# Substitutions in an antibody Fv designed against a plasmid stabilization protein

The target was a bacterial plasmid stabilization protein.

Target sequence: MISLPHYTTQAAEDLKRIEKMTAQRILDKVDFYCRQSNPLHYAKKLTNFSGGRYRFRVGDYRVIFDLDERGNIIILVILTVRHRREAYD

Starting Fv, numbered sequentially along each chain: VH: QVQLVQSGGEVKKPGASVKVSCKASGYSFMVDVISWVRQAPGQGLEWMGWIIALLDKINYEQKFQGRVTMTTDTSTGTAYMELRSLTSDDTAVYYCARYHYNWQFRTIILQGPVWGQGTTVTVSS VL: DIQLTQSPDSLAVSLGERATINCKSSQSLFFSKDQLNQLAWYQQKPGQPPKLLIYWASTRASGVPDRFSGSGSGTDFTLTISSLQAEDVAVYYCQQAYGGTLTFGGGTKVDIK

The predicted pose of the binder on its target:
């Protein structure tokens, strides 16, 4: 079973730069997705990345994550519309 | 696998301050709760307060309000607890503990806390 | 402020017999949004940090022997050791997480009779 999400240092720093209430909503929604029986149902698999990179959508934000070898969700970066790269759309 | 490694024991004089560190290895604790607990010799566990680094959200136990400061350094993955104006009554083992936080319900998750090894602080005249 | 009162302060139990420890909260620890009692039980041996035994009143933590069980709801909670073993000699603490604090009961010392 997929466990609670883990945040990298970069993802944590991304959240710190976001307005406080918005960061809390992102965390709320990520926790909601990760508690579902199949969290990947709510994700889009990103092409052109080896290792199976994915994203959740939370309003104007994209939450980019990988799965580790045990299936744990590892949150890598959080991007806004303004800062998104094409590959994450 | 998260591990919490605390700074070494300290001997202090009354009136001094002590700052105990708690370094996390593995994933970031920025979204987690870092709780501080002490235990005087032969006594029970006494909760001192907690911090969530992301929000600078802090909750001190009333007894320690005004004497304790809890901080974090997210670049090094380290939490700190500073206790000022020490007396002999502050002689104790000080623990840090990491709890997960449920951001949906805004509750501390009691499953799977990780404890540091403890830091002995001795206050003697 | 939520106060946790443990009883007894200490007890001695013959090897293989049942030990029962009570924890009473000044307020209900049942949180309606998650439907969980915000209470945990810890074991502590000398020179060691506390070890989680039970969380959410009745859920056994991973690796904890099934002789440890928790029961109760609201304000009244019980830790039971169904058949005391020598390695169970320790101090036991309840902890609450209701209302944004993480306070402990006073502890119960368990010894072999």
């Amino acid at each position: 079973m997929i466990s609670l999400p883990h945040y990298t240092t970069q993802a944590a720093e991304d959240l710190k730069r976001i307005e406080k209430m918005t960061a809390q909503r992102i965390l709320d929604k990520v926790d909601f997705y990760c508690r579902q029986s199949n969290p990947l149902h709510y994700a889009k698999k990103l092409t052109n990345f080896s290792g199976g990179r994915y994203r959740f959508r939370v309003g104007d934000y994209r939450v980019i994550f990988d799965l580790d070898e045990r299936g744990n969700i590892i949150i890598l970066v959080i991007l806004t519309v303004r800062h998104r790269r094409e590959a994450y759309d | 696998q998260v591990q919490l490694v605390q700074s070494g024991g300290e001997v202090k004089k009354p009136g001094a301050s002590v700052k105990v560190s708690c370094k996390a290895s593995g994933y970031s604790f920025m979204v987690d709760v870092i709780s501080w607990v002490r235990q005087a010799p032969g006594q029970g566990l006494e909760w001192m307060g907690w911090i969530i680094a992301l929000l600078d959200k802090i909750n001190y136990e009333q007894k320690f309000q005004g004497r304790v400061t809890m901080t974090t350094d997210t670049s090094t993955g380290t939490a700190y607890m500073e206790l000022r104006s020490l007396t002999s009554d502050d002689t104790a083992v000080y623990y840090c503990a990491r709890y997960h936080y449920n951001w949906q319900f805004r509750t501390i998750i009691l499953q799977g806390p990780v404890w540091g090894q403890g830091t002995t602080v001795t206050v003697s005249s | 402020d939520i106060q946790l009162t443990q009883s007894p302060d200490s007890l001695a139990v013959s090897l293989g017999e049942r030990a029962t420890i009570n924890c009473k909260s000044s307020q209900s620890l049942f949180f309606s949004k998650d439907q969980l009692n915000q209470l945990a039980w810890y074991q502590q041996k000398p020179g060691q940090p506390p070890k989680l035994l039970i969380y959410w009143a009745s859920t056994r933590a991973s690796g904890v022997p099934d002789r440890f069980s928790g029961s109760g709801s609201g304000t009244d909670f019980t830790l039971t050791i169904s058949s005391l073993q020598a390695e169970d000699v320790a101090v036991y603490y309840c902890q609450q997480a209701y209302g944004g604090t993480l306070t402990f009961g006073g502890g119960t010392k368990v010894d072999i009779k």

All structures and binding outcomes described here were computed, not measured.

## CDR-H1 and the target's N-terminal segment

Heavy S28M+M30L, in CDR-H1, lowered predicted binding relative to the starting Fv, which remained the working design. Heavy S28 had formed a main-chain hydrogen bond with the backbone of target Y7, whereas M28 lay against target T9 without that bond. Heavy M30 had reached target A12 and K16, but the shorter, branched leucine kept only A12. Packing was also lost between heavy Y27 and target I74, heavy V31 and target L27, and heavy Q104 and target D28. The loop may have shifted, although neither substitution could be blamed alone.

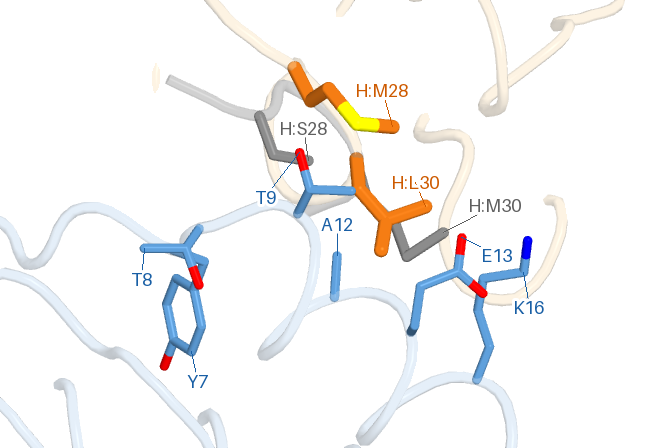
Heavy S28M+M30L with target Y7, T8, T9, A12, E13 and K16, showing old side chains in gray, new ones in orange and target residues in blue. Throughout, dashed lines are the polar contacts of just the one model drawn; the description keeps to bonds found in a majority of the models.

Next to the working design, the heavy Y27W variant was predicted to bind about equally well, and it was not adopted. The tyrosine had rested on target H6 and I74, while the larger indole only grazed target Y7. The contacts did not explain why losing this packing cost so little.

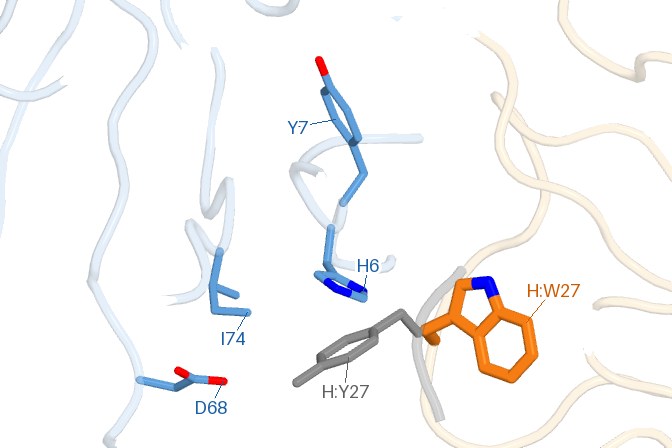
Heavy Y27W with target H6, Y7, D68 and I74.

## The heavy-chain loops along the target's helices

The Fv bearing heavy Y101G, in CDR-H3, was expected to hold the target far less well than the working design. Tyrosine and glycine alike made only marginal contact with target D31. Elsewhere, however, heavy M30, L55 and W103 lost their packing against target A12, K20 and Q24, respectively. Glycine removes the ring and frees the backbone, so the tyrosine may have supported the shape of the binding loops.

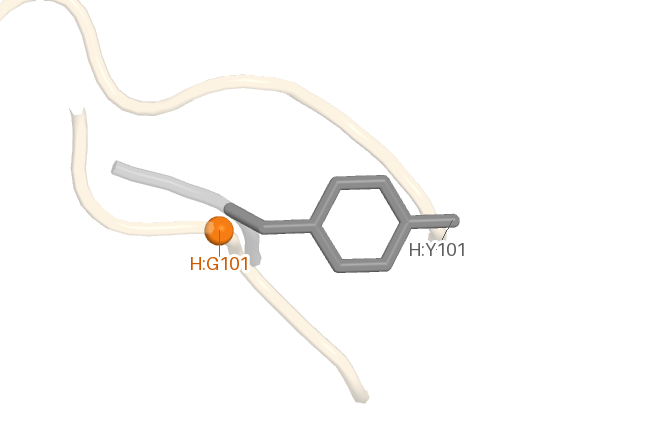
Heavy Y101G, with no target residue near enough to be drawn.

The computed effect of heavy V31Y on binding was strongly unfavorable. This CDR-H1 valine had fitted against target Y7 and L27, a hydrophobic patch where the N-terminal loop met a helix. With tyrosine there, the Fv could not be placed reliably on the target. A site suited to a small aliphatic group plausibly had no room for a phenol ring.

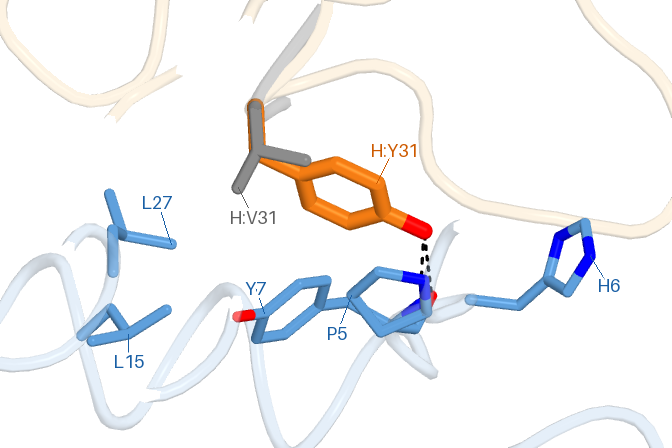
Heavy V31Y with target P5, H6, Y7, L15 and L27.

Heavy L54I, in CDR-H2, gave a predicted improvement on the working design and was carried forward. Leucine had packed against target L15 alone, whereas isoleucine covered A12, L15 and K16 along one helical face. Target K16 also gained a hydrogen bond from its side chain or backbone to the main chain of heavy A53, and a salt bridge with heavy D56. Heavy D56 replaced L55 in packing against target K20, and heavy Q104 eased away from target D28. Moving the side-chain branch nearer the backbone appeared to seat the loop better without adding bulk.

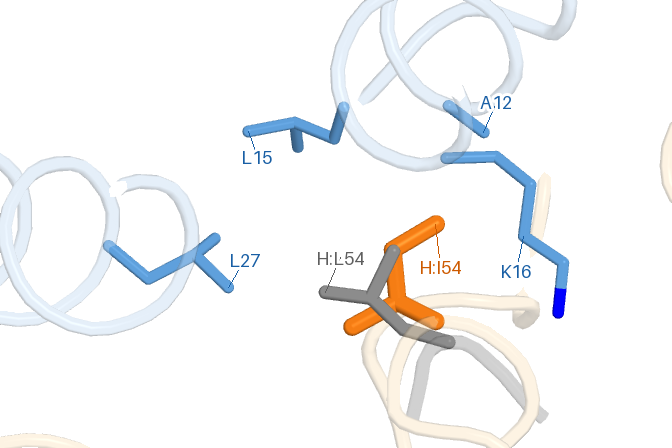
Heavy L54I with target A12, L15, K16 and L27.

Compared with the new working design, the heavy Y27D+W103K variant was predicted to bind far worse. Heavy Y27 had contacted target H6 and I74. In CDR-H3, W103 had lain across target L27, D28 and D31, with its backbone hydrogen-bonded to D31. No dependable binding geometry emerged for the variant. Exchanging aromatic surfaces for charges that are costly to bury was a likely cause, but the share of each substitution was unresolved.

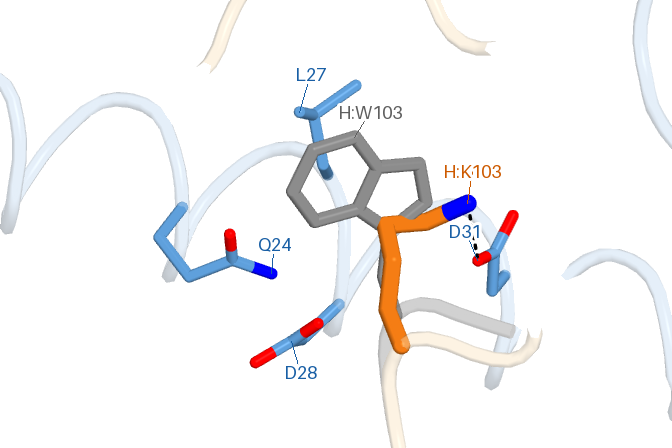
Heavy W103K with target Q24, L27, D28 and D31.

With heavy D56I+W103S, the modelled Fv held the target much more weakly than the working design did. Heavy I56 still packed against target K20 but could not keep the aspartate's salt bridges to K16 and K20. Heavy S103 stayed against target L27 and hydrogen-bonded to L27, D28 and D31. Among other rearrangements, the backbone of heavy Q104 gained a bond to target D28, and target K16 exchanged its bond to heavy A53 for one to heavy T74. The new polar contacts apparently could not make up for the missing indole, the missing charge pairs, or both.

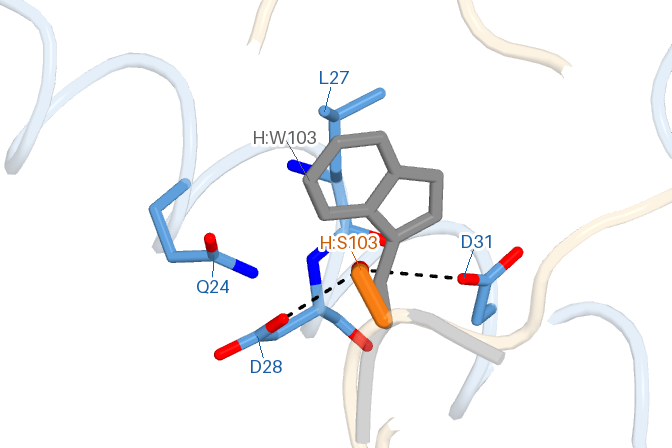
Heavy W103S with target Q24, L27, D28 and D31.

## CDR-H1 at target H6–T9 and CDR-H3 at target Q24–R35

Heavy Y27H had an unfavorable effect on predicted binding. Unlike the tyrosine, which lay on target H6 and I74, histidine found no stable partner. The backbone bond between heavy S28 and target Y7 disappeared, as did the polar links from heavy A53 and D56 to target K16. Since tryptophan had been tolerated, this position may have needed a ring larger and less polar than imidazole.

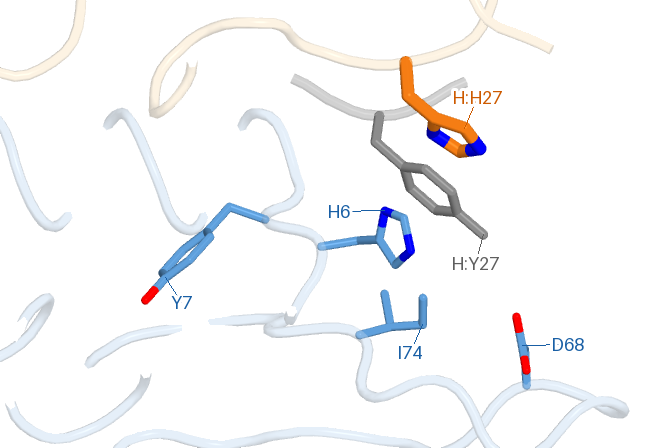
Heavy Y27H with target H6, Y7, D68 and I74.

Heavy Q104R+R106Q, in CDR-H3, improved computed binding, and both substitutions joined L54I in the working design. Heavy Q104 had brushed target D28, D31, F32 and R35, while R104 only brushed D28. Heavy position 106 hydrogen-bonded to target Q24 as either residue, and heavy W103 lost its packing and backbone bond with target D31. These contacts did not account for the gain. Moving the positive charge toward the acidic target D28 and D31 may have helped, but neither substitution was examined alone.

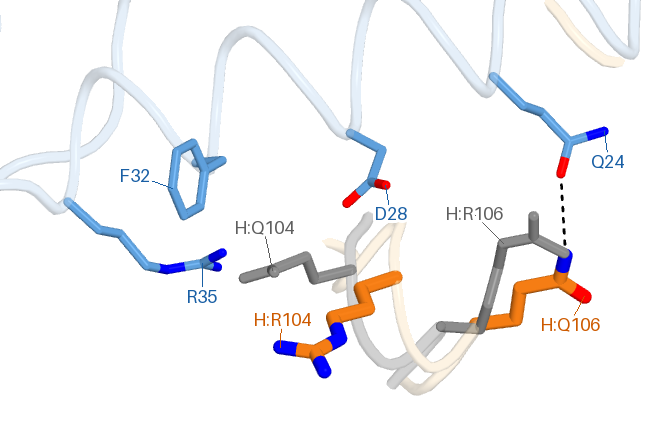
Heavy Q104R+R106Q with target Q24, D28, F32 and R35.

Relative to this working design, the heavy S28H+W103Y variant was expected to bind far worse. Heavy H28 leaned on target T8 and T9 and lacked the serine's backbone pairing with Y7. Heavy Y103 kept the tryptophan's packing with target L27 and D28, lost that with Q24, and made backbone hydrogen bonds to Q24 and D31. Heavy R104 settled against target D28, but heavy L55 and Q106 lost their contacts with target Q24, and heavy T74 left target E13. Either substitution could have been responsible, although the loss of backbone pairing echoed the variant containing S28M.

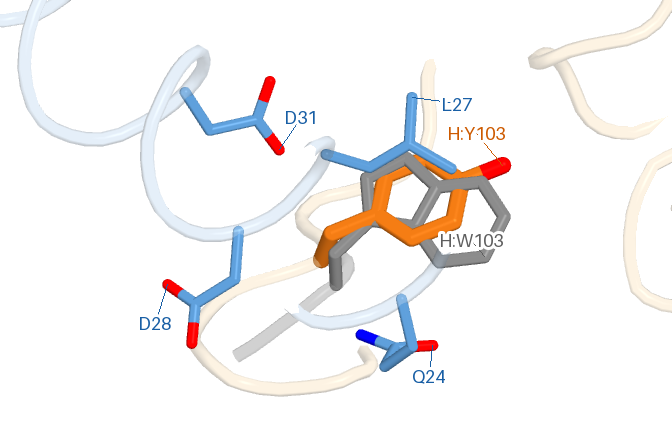
Heavy W103Y with target Q24, L27, D28 and D31.

The Fv bearing heavy S28D was predicted to engage the target far less well than the working design. Serine had allowed the main chain to pair with target Y7, whereas the aspartate variant had no well-defined placement. Although a backbone bond does not use the side chain, it requires a close approach, which a small, neutral residue may have permitted more readily than a charged one.

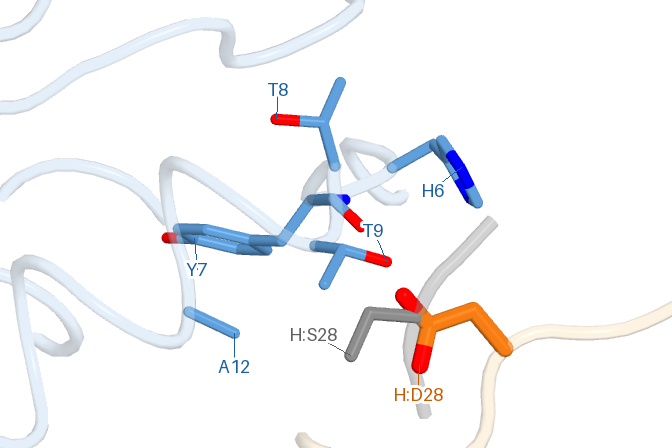
Heavy S28D with target H6, Y7, T8, T9 and A12.

## The surface around target K16, K20 and L27

The modelled effect of heavy D56Q+Y101D on binding was highly unfavorable. Heavy D56 had formed salt bridges with target K16 and K20, and heavy Y101 had sat at the edge of contact with target D31. The variant's pose was too uncertain for new contacts to be assigned. Glutamine removed a complementary charge, while aspartate removed a ring and potentially put one acid near another. Either change could have contributed.

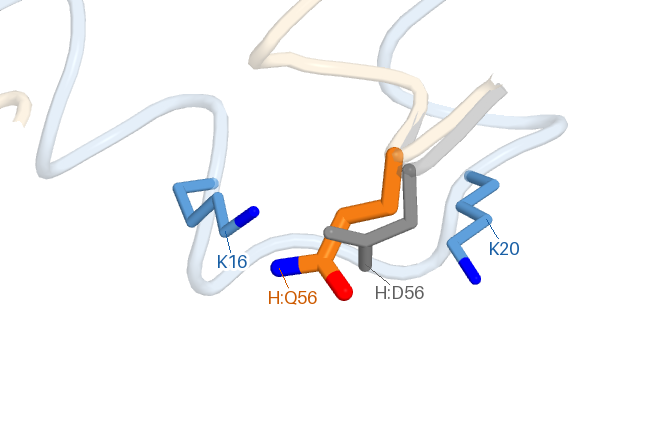
Heavy D56Q with target K16 and K20, the variant being superposed on the earlier design's pose.

Heavy L55T, in CDR-H2, was a large step back from the working design in predicted binding. Leucine had by now been packing against target Q24, whereas the shorter threonine scarcely reached K20 or Q24. Heavy Q106 also lost its hydrogen bond to target Q24, although heavy W103 regained its backbone bond to target D31. The leucine's reach and nonpolar surface probably helped to close this part of the interface.

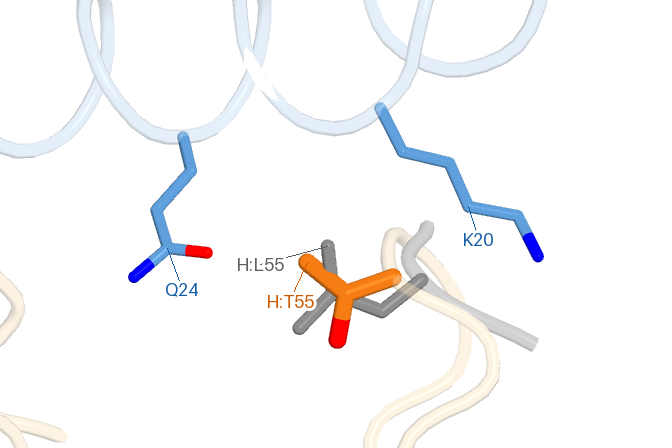
Heavy L55T with target K20 and Q24.

Next to the working design, the heavy V31K variant was computed to bind far worse. Valine had nestled against target Y7 and L27, and the lysine variant yielded no trustworthy arrangement of the complex. Together with V31Y, this suggested a snug hydrophobic site that accepted neither a long charged chain nor a bulky ring.

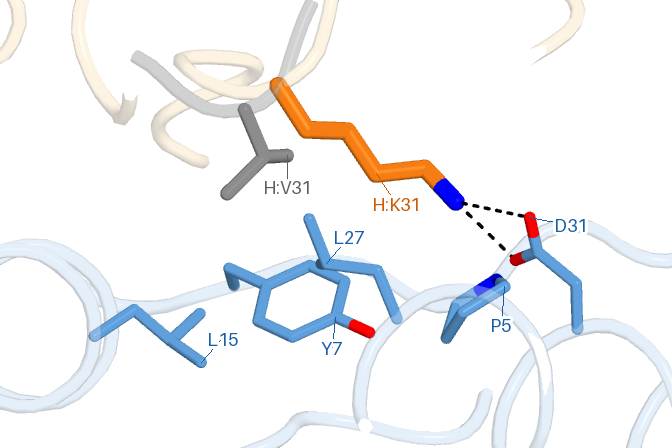
Heavy V31K with target P5, Y7, L15, L27 and D31.

## CDR-H3 at target D31, R35 and the N terminus

The Fv bearing heavy N102S was predicted to hold the target better than the working design, and the substitution was retained. Asparagine had only skimmed target R35, whereas serine hydrogen-bonded to both D31 and R35. The backbones of heavy W103 and R104 also gained bonds to target D31, suggesting that the shorter side chain let CDR-H3 settle closer to the helix. Heavy M30 packed against target K16 again. The gain came despite the loss of the heavy A53 bond to target K16 and the heavy D56 salt bridges to target K16 and K20.

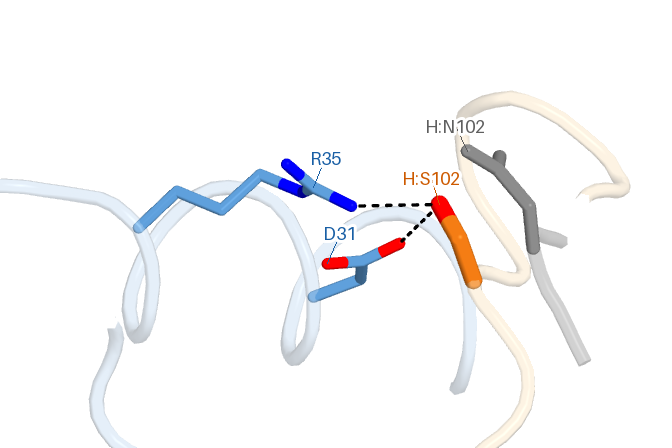
Heavy N102S with target D31 and R35.

The predicted effect of heavy Q111E on binding was strongly unfavorable, so glutamine was kept. It had packed against target M1 and L4 and hydrogen-bonded to the backbone of I2, while glutamate made only glancing contact with M1 and I2. Farther away, heavy I54 recovered packing with target A12 and K16, and heavy M30 lost it with K16. Glutamate has nearly the same shape as glutamine but is charged and lacks the amide donor, which probably made it a poor partner for this nonpolar segment and its backbone.

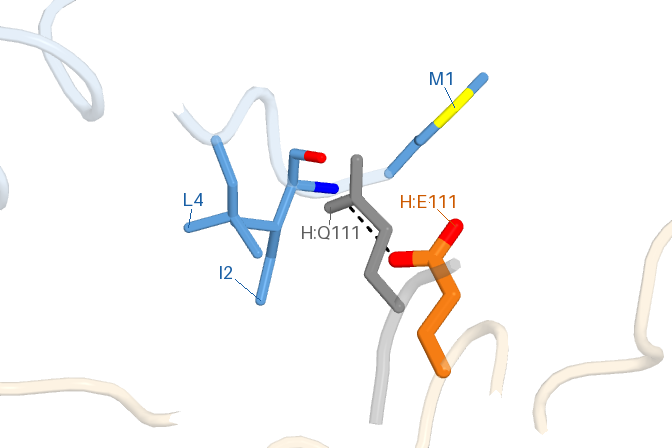
Heavy Q111E with target M1, I2 and L4.

## The interface as a whole

The best design carried heavy L54I+N102S+Q104R+R106Q with an unchanged light chain. It was predicted to bind far better than the starting Fv, and its interface was modelled with confidence.

Final Fv: VH: QVQLVQSGGEVKKPGASVKVSCKASGYSFMVDVISWVRQAPGQGLEWMGWIIAILDKINYEQKFQGRVTMTTDTSTGTAYMELRSLTSDDTAVYYCARYHYSWRFQTIILQGPVWGQGTTVTVSS VL: DIQLTQSPDSLAVSLGERATINCKSSQSLFFSKDQLNQLAWYQQKPGQPPKLLIYWASTRASGVPDRFSGSGSGTDFTLTISSLQAEDVAVYYCQQAYGGTLTFGGGTKVDIK

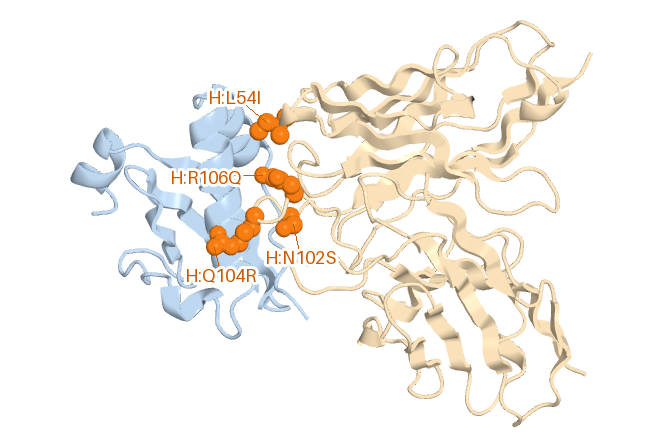
The whole final complex, with the target in pale blue, the Fv in pale orange and side chains that differ from the start as orange spheres.

Along the target's N-terminal segment, the predictions favored nonpolar packing combined with hydrogen bonds to the backbone. In CDR-H1, this meant a large aromatic residue at heavy 27, serine at heavy 28 beside target Y7, and a compact valine at heavy 31 against target Y7 and L27. Heavy 111 was better served by a neutral amide than by an acid. Heavy H100 and I109 on target L4, and light W56 on target I2, completed this surface but were never varied.

Along the helices, the predictions favored serine at heavy 102 for bonding to target D31 and R35, supported by tyrosine at heavy 101. The best design also placed heavy W103 on target Q24 and L27, heavy R104 in a salt bridge with target D28, and heavy M30 on target A12 and K16, though these positions were changed only in pairs. In CDR-H2, the aliphatic I54 and L55 were preferred, even though neither was among the final design's principal contacts.

The changes to avoid, according to the predictions, were bulk or charge at heavy 31, acids at heavy 28 or 111, smaller and more polar residues at heavy 27 or 55, and removal of the ring at heavy 101. Every variant that replaced heavy W103 was also predicted to bind far worse, although each carried a second substitution.